# Fitting a minibinder to a Kroppenstedtia CxxH/CxxC protein

The target was a CxxH/CxxC protein of the BA_5709 family from Kroppenstedtia, or possibly one domain of it: MARMMCKCGETLSTVQVPNEIELFVYTDFEMDEINAMEINDPLDIPDPEREVWRCPHCERIYVFDGNKVIRTYVLEEDEEGENGGK

The starting design was a 74-residue minibinder: SRRKITQKKLENFVNKFKERFEALGISFEFELTEDELIVYVEGKRMVFVVGDDLADKILSMLQLKKLLRKKEAQ

Here is the predicted structure of the unmutated complex.
């Protein structure tokens, strides 16, 4: 998937490389598998199992399974306005 | 024990990318120092931090793999 509209209204695009949207996230188990591999070709380094995007405007994080969003994480409000006088 | 990506192995990896890009007719040059990998693809300069951290080395290879995939699709 190359584009998606964030719930905040921002268009998220991964057309450019690099971009500020995609995160490369491995579990510790995935890293253990990579560390155990005899890798002689960088193309054989496994991609992360889950594609993860971050919206640079609202900081929502989306987790994909294929082209489908399976999780959406939202920044907690008390971090936004706990000290609203500042 | 866990395997590490040494500077020599990293250089070999980047040379494999060079082979792939050049097979597509795309110029690819690089300089590898202790801390940085500098890549020129079609004259465009990109800089990756690669110090001693395995994560930085893996990240740079994933980004180059993504770039290669995009060029292969064009």
């Amino acid at each position: 998937m190359a584009r998606m509209m964030c719930k905040c209204g921002e268009t998220l695009s991964t057309v450019q490389v690099p971009n500020e949207i995609e995160l490369f996230v491995y579990t510790d188990f995935e890293m253990d598998e990579i560390n155990a591999m005899e890798i002689n070709d960088p193309l054989d380094i496994p991609d992360p199992e889950r594609e993860v995007w971050r919206c640079p405007h609202c900081e929502r994080i989306y987790v994909f399974d294929g082209n489908k969003v399976i999780r959406t994480y939202v920044l907690e409000e008390d971090e936004e306005g706990e000290n609203g006088g500042k | 024990s866990r395997r590490k990506i040494t500077q020599k192995k990293l250089e070999n990896f980047v040379n494999k990318f060079k082979e792939r890009f050049e097979a597509l007719g795309i110029s690819f040059e690089f300089e590898l120092t202790e801390d940085e990998l500098i890549v020129y693809v079609e004259g465009k300069r990109m800089v990756f931090v690669v110090g001693d951290d395995l994560a930085d080395k893996i990240l740079s290879m994933l980004q180059l793999k993504k770039l290669l995939r995009k060029k292969e699709a064009q």

The binder lay across the target on two helices. Its first helix met a target loop running through I39, N40 and D41, along with the helical P42 and L43 just beyond. Its second helix covered a hydrophobic patch made of target F24, Y26 and I45, then reached the target loop carrying T14, V15 and V17. Acidic target residues, including E22 and D47, bordered the site.

All structures and binding effects described here were computed, and none was tested by experiment. Each variant carried one mutation in the binder and was compared with its parent, the best design up to that point.

## The first helix and the target's I39 loop

The first mutation was F13→W, in the first helix, where phenylalanine rested against target I39, N40 and P42. Under this mutation, the interface was predicted to become stronger.

Tryptophan gave up target N40 but kept I39 and P42, reached I45 and formed a hydrogen bond to the backbone of I39. Its larger ring carries an NH donor that phenylalanine lacks, which probably suited a spot offering both greasy side chains and exposed backbone. Elsewhere, binder R3 picked up target D28, and binder L54 met target N35. This variant became the parent.

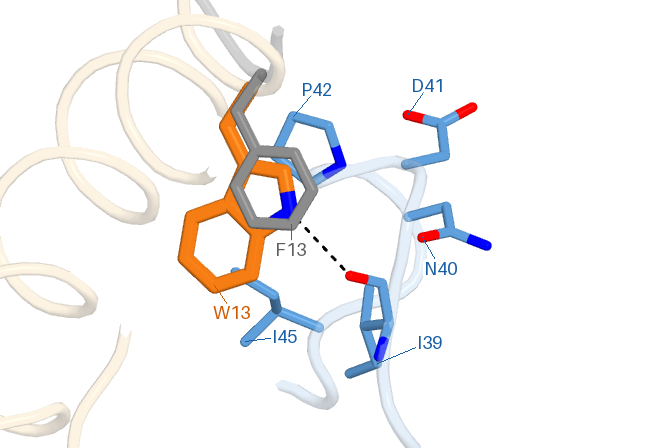
F13→W beside target I39, N40, P42 and I45, with the old side chain in gray, the new one in orange and target residues in blue. Throughout, dashed lines are the polar contacts of just the one model drawn; the text counts only contacts that most of the models share.

## The second helix and the hydrophobic patch

Q63→H changed a second-helix glutamine that only grazed target V17, P18 and F24. The modeled complex suggested that binding was about the same as the parent's.

Histidine settled against target P18 and F24, while binder I58 lost touch with target M31. The gain and the loss may have offset each other, and the parent kept Q63.

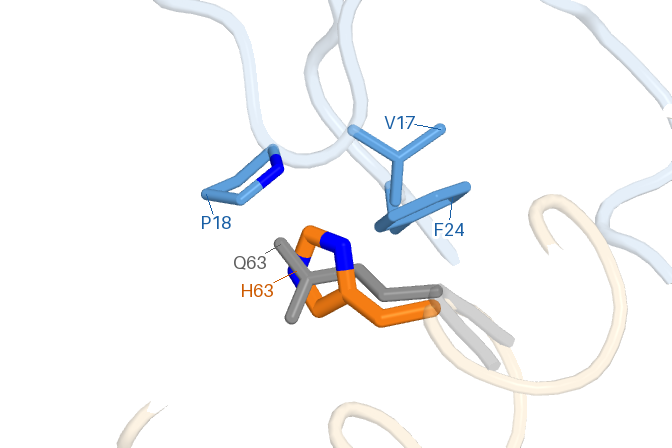
Q63→H with target V17, P18 and F24.

Earlier in the same helix, I58→W replaced an isoleucine nestled among target Y26, M31, I34 and I45. With this mutation in place, the binder was expected to hold the target more loosely.

Of those four partners, tryptophan retained only I34 and I45. Binder W13 and L62 made new contacts, but binder R3 lost its salt bridges to target D28 and D32. A broad, flat ring was probably a poor match for a space that suited a compact, branched side chain. The mutation was dropped.

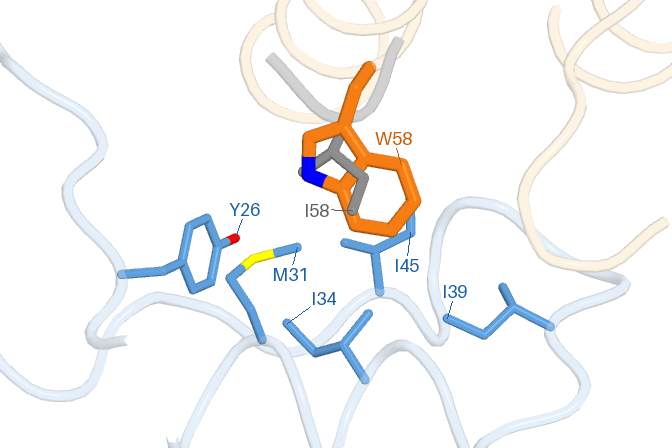
I58→W among target Y26, M31, I34, I39 and I45.

I58→A exchanged the same isoleucine, with the same partners, for alanine. In sum, the prediction was a setback.

Alanine reached only target I45. Binder L54 and A55 formed backbone hydrogen bonds to target N35, and A55 met target M31, while binder R3 again lost its salt bridges. Since a larger and a smaller residue both fared worse, position 58 seemed to depend on a close match of size and shape. Isoleucine stayed.

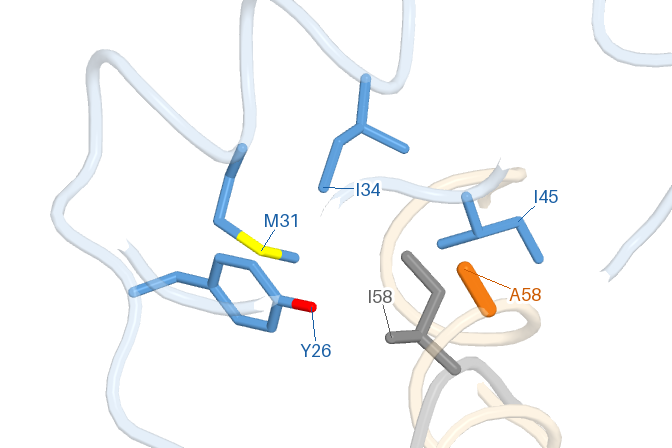
I58→A among target Y26, M31, I34 and I45.

## The end of the second helix and the target's V17 loop

Q63→N returned to the glutamine that brushed target V17, P18 and F24, shortening it by one methylene group. Under this change, the computed interface became stronger.

Asparagine sat against target V17, and binder M46 came into contact with target P18, although binder I58 lost target M31 and I34. The shorter amide may have let the target loop settle closer than either glutamine or the bulkier histidine allowed. N63 joined W13 in the parent.

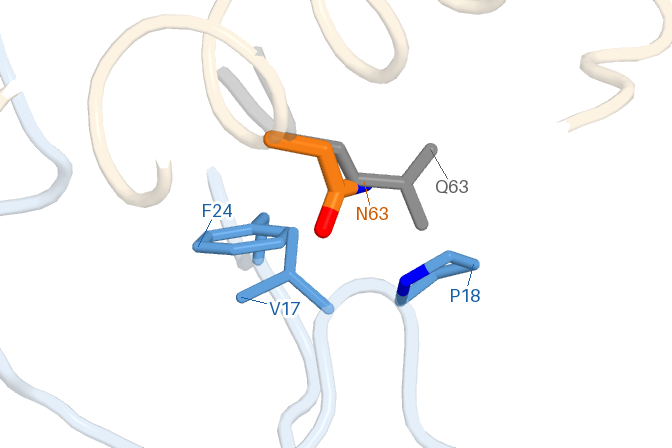
Q63→N with target V17, P18 and F24.

K70→Q altered a lysine near the end of the helix that hydrogen-bonded to the backbone of target V15. The model suggested that this tightened binding relative to the parent.

Glutamine preserved that bond. One turn away, binder K66 gained a hydrogen bond to target T14 and stopped packing against target E22. A backbone hydrogen bond needs no charged partner, so a neutral amide could serve, and removing a charge near binder K66 and R69 may have helped K66 reposition. Q70 was carried forward, making the parent F13→W/Q63→N/K70→Q.

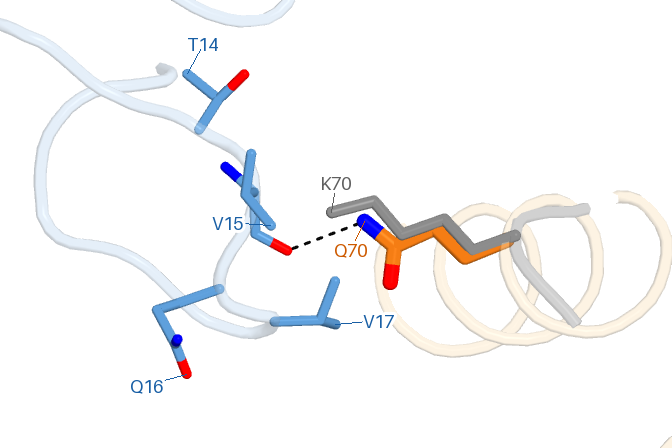
K70→Q beside target T14, V15, Q16 and V17.

## The binder's loops and the rim of the site

D35→E lengthened an acidic residue in a binder loop that had no lasting contact with the target. Once the swap was made, the binder was predicted to bind as before.

Glutamate found no steady partner either. Keeping the same charge away from the interface presumably changed little that the target could sense, and the parent was retained.

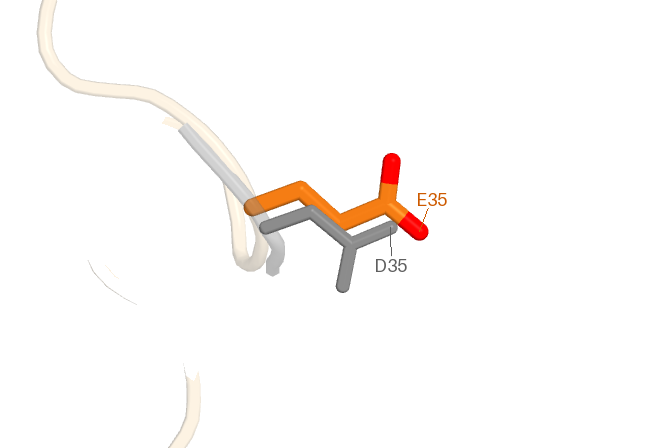
D35→E, with no target residue near enough to be drawn.

R2→P replaced an arginine in the binder's N-terminal loop that only skimmed target N35. The computed verdict was a neutral change.

Proline made the same glancing contact. That two such different residues were interchangeable suggests this side chain contributed little to the interface. R2 remained.

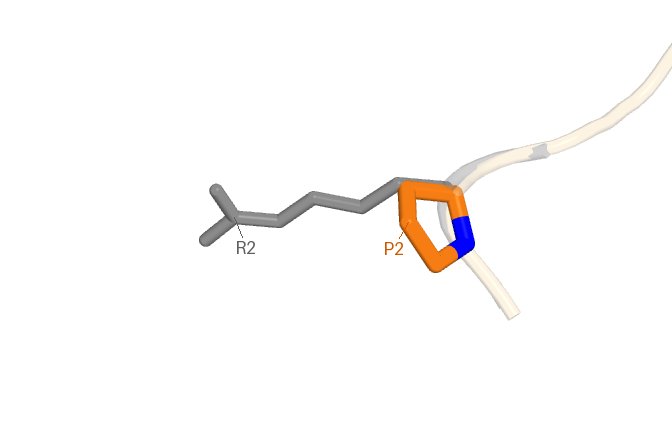
R2→P, with no target residue within drawing distance.

In the first helix, R20→K changed an arginine that formed a salt bridge with target D41 and leaned on target L43. Under this mutation, the modeled interface became neither stronger nor weaker.

Lysine reproduced both interactions. A positive charge on a long aliphatic stem was apparently enough, whichever residue supplied it. The parent kept its arginine.

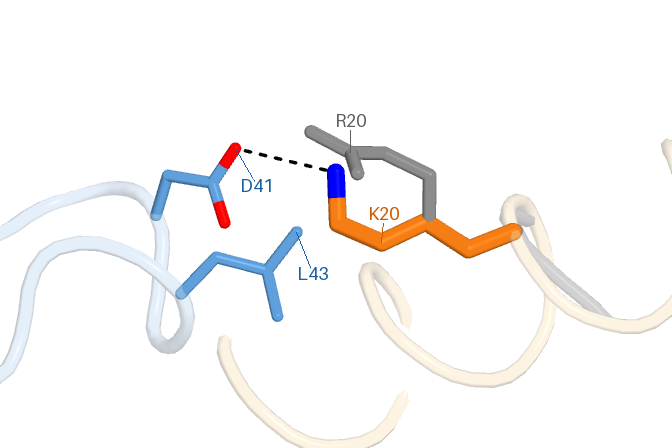
R20→K beside target D41 and L43.

## Around target F24 and V17

L59→M swapped a second-helix leucine that lay against target F24. The modeled complex suggested no real change in binding.

Methionine covered the same ring, while binder L62 gained target P48 and binder N63 gained target F24. One medium-sized hydrophobic residue seemed to stand in for another, and the added contacts brought no clear benefit. The mutation was not kept.

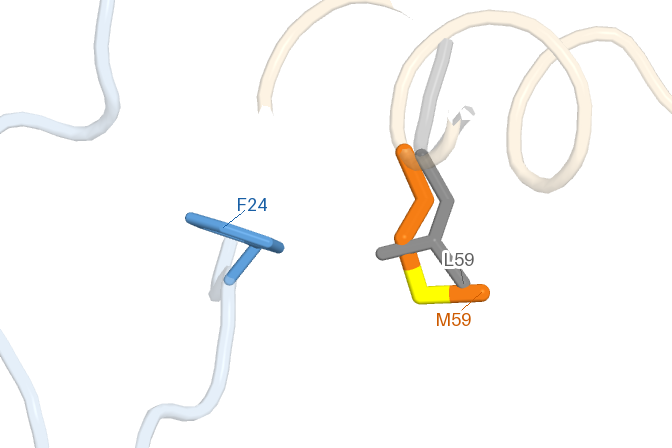
L59→M next to target F24.

M46→Y, on the binder's third strand, replaced the methionine that touched target P18. With tyrosine there, the binder was expected to hold the target about as well as before.

Tyrosine left target P18 and merely brushed target V17, which binder L67 no longer touched. The contacts do not explain why these losses cost so little. M46 stayed in the parent.

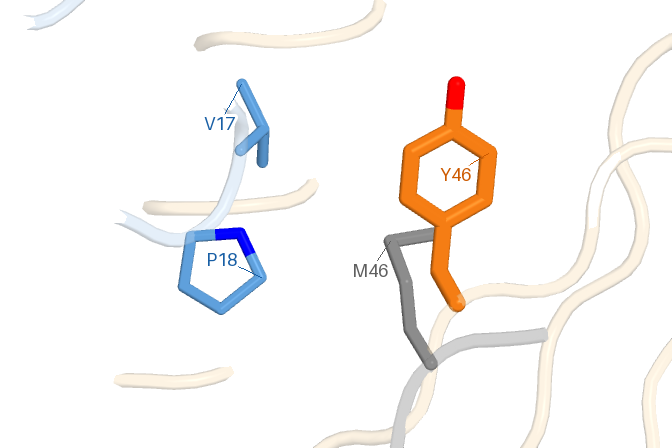
M46→Y near target V17 and P18.

Back on the second helix, L67→F put an aromatic ring in place of a leucine resting on target V17. Overall, the prediction was neutral.

Phenylalanine met the same valine and found no additional partner, so its extra bulk probably went unused. Leucine was retained.

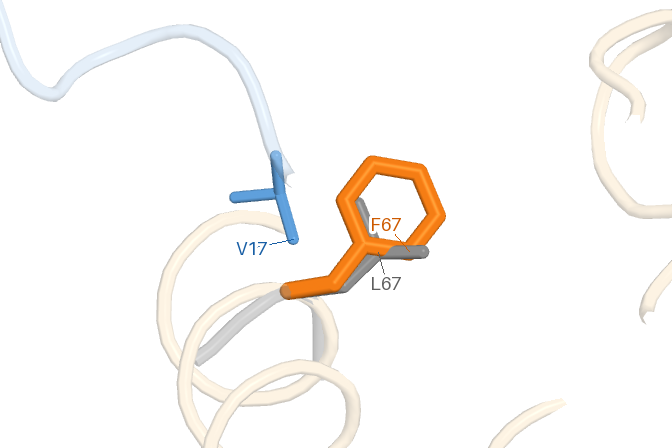
L67→F next to target V17.

L62→P changed a leucine in the middle of that helix, where it pressed against target F24 and Y26. Under this mutation, the interface was predicted to weaken.

Proline held on to target F24 but lost Y26, and binder K66 lost its hydrogen bond to target T14. Proline has less reach than leucine and lacks the backbone NH that a helix uses for hydrogen bonding. It may therefore have both thinned the packing and distorted the helix. The variant was set aside.

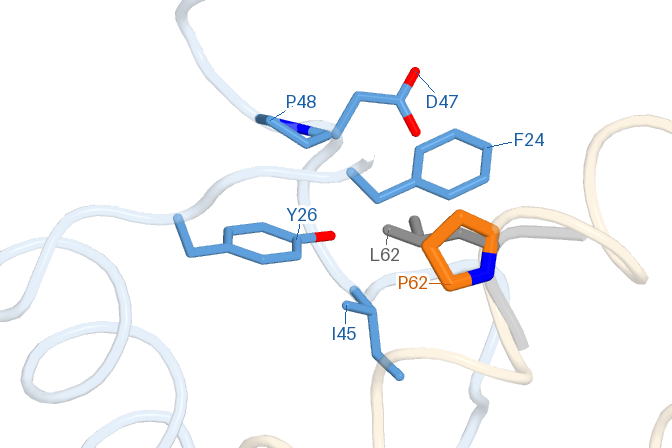
L62→P among target F24, Y26, I45, D47 and P48.

## The target's M31 helix and the loop beyond

A55→V enlarged an alanine early in the second helix that scarcely reached target M31. The model suggested that binding stayed level with the parent's.

Valine made fuller contact with that methionine, and binder L62 gained target P48. There seemed to be room for a larger residue, though valine's lower preference for helices may have canceled any benefit. The parent kept A55.

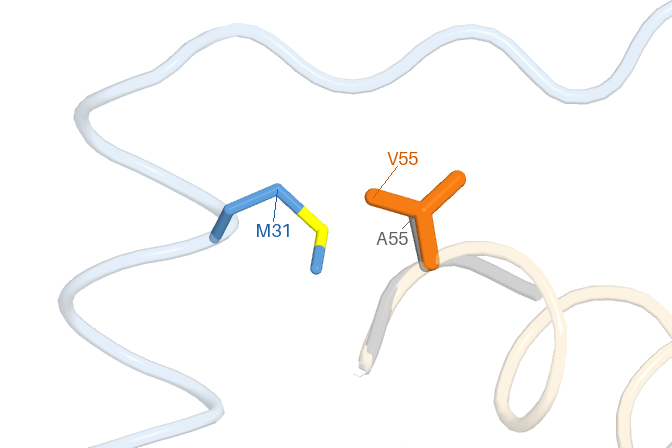
A55→V next to target M31.

W13→M revisited the first-helix tryptophan, which contacted target I39, P42 and I45 and hydrogen-bonded to the I39 backbone. With methionine installed, the binder was predicted to bind more loosely.

Methionine still touched target I39 and P42, but the hydrogen bond and the I45 contact were gone. Binder K9 and K16 added packing on the target loop, while binder R3 lost its links to target D28 and D32. Phenylalanine and methionine both fell short of tryptophan, which points to its combination of reach and a hydrogen bond donor. W13 stayed.

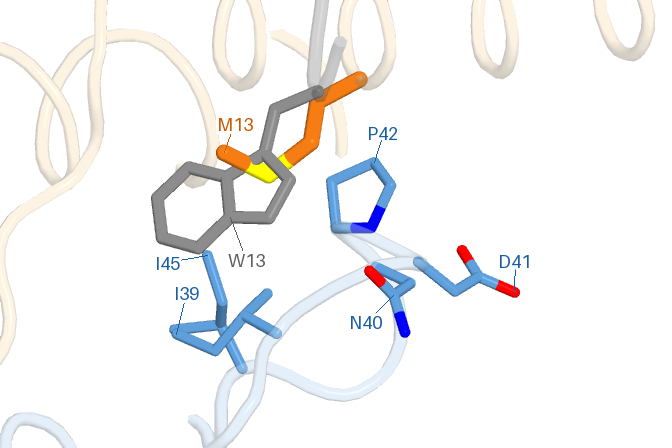
W13→M beside target I39, N40, P42 and I45.

R3→N changed an arginine in the N-terminal loop. It formed salt bridges with target D28 and D32, hydrogen-bonded to the D28 backbone and lay along target M31, D32 and N35. In sum, the computed effect was neutral.

Asparagine barely reached target N35, and binder L54 lost its contact with that residue. Salt bridges from a flexible, exposed terminus may be worth little, because water competes for the charges and holding the chain still has a cost. This also suggests that the loss of R3's contacts was not the main cause of the setbacks at binder positions 13 and 58. The parent was unchanged.

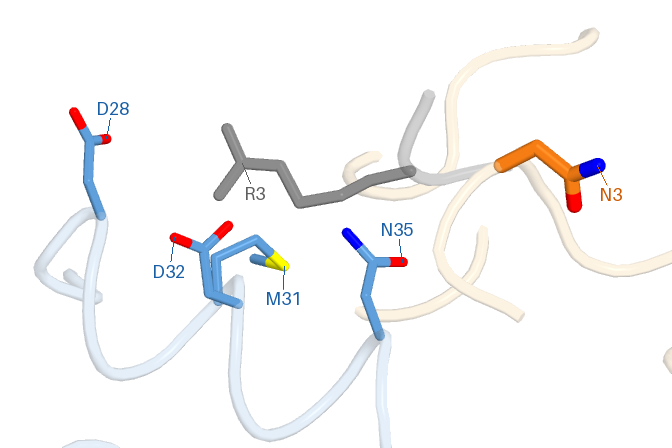
R3→N with target D28, M31, D32 and N35.

## The whole interface

The best design was F13→W/Q63→N/K70→Q, predicted to be far better than the start, with a confidently modeled interface. Its sequence was: SRRKITQKKLENWVNKFKERFEALGISFEFELTEDELIVYVEGKRMVFVVGDDLADKILSMLNLKKLLRQKEAQ

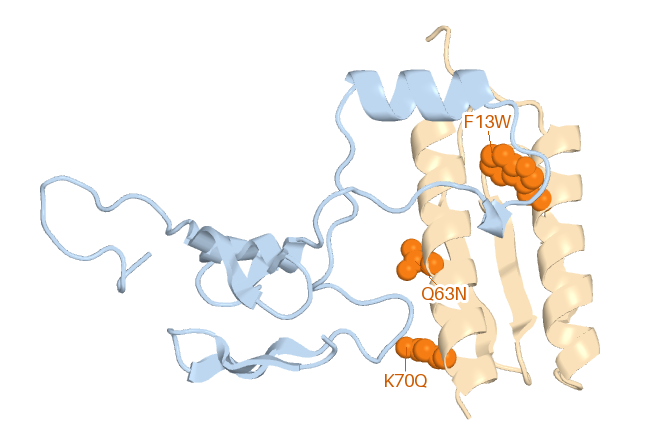
The final complex, with the target in pale blue, the binder in pale orange and the side chains that differ from the start as orange spheres.

## What this target wants from a binder

The predictions favored a well-fitted hydrophobic center built on binder positions 13, 58 and 62. That meant tryptophan at 13 to span target I39, P42 and I45 and bond to the loop backbone, isoleucine at 58 against target Y26 and I45, and leucine at 62 over target F24 and Y26. Beside the target's V17 loop, they favored neutral amides, with a short asparagine at binder position 63 and glutamine at 70.

Around this center, binder R20 paired with target D41, binder K66 with target E22, and binder K65 and R69 with target D47. Of these, only position 20 was varied, and lysine served equally well. Binder positions 46, 55, 59 and 67 tolerated the largely hydrophobic replacements tried, and loop positions 2, 3 and 35 were similarly indifferent, so a longer list of contacts was an unreliable guide.

The predictions argued against proline in the middle of the second helix, against a much larger or much smaller residue at 58, and against side chains at 13 that give up tryptophan's reach and hydrogen bond.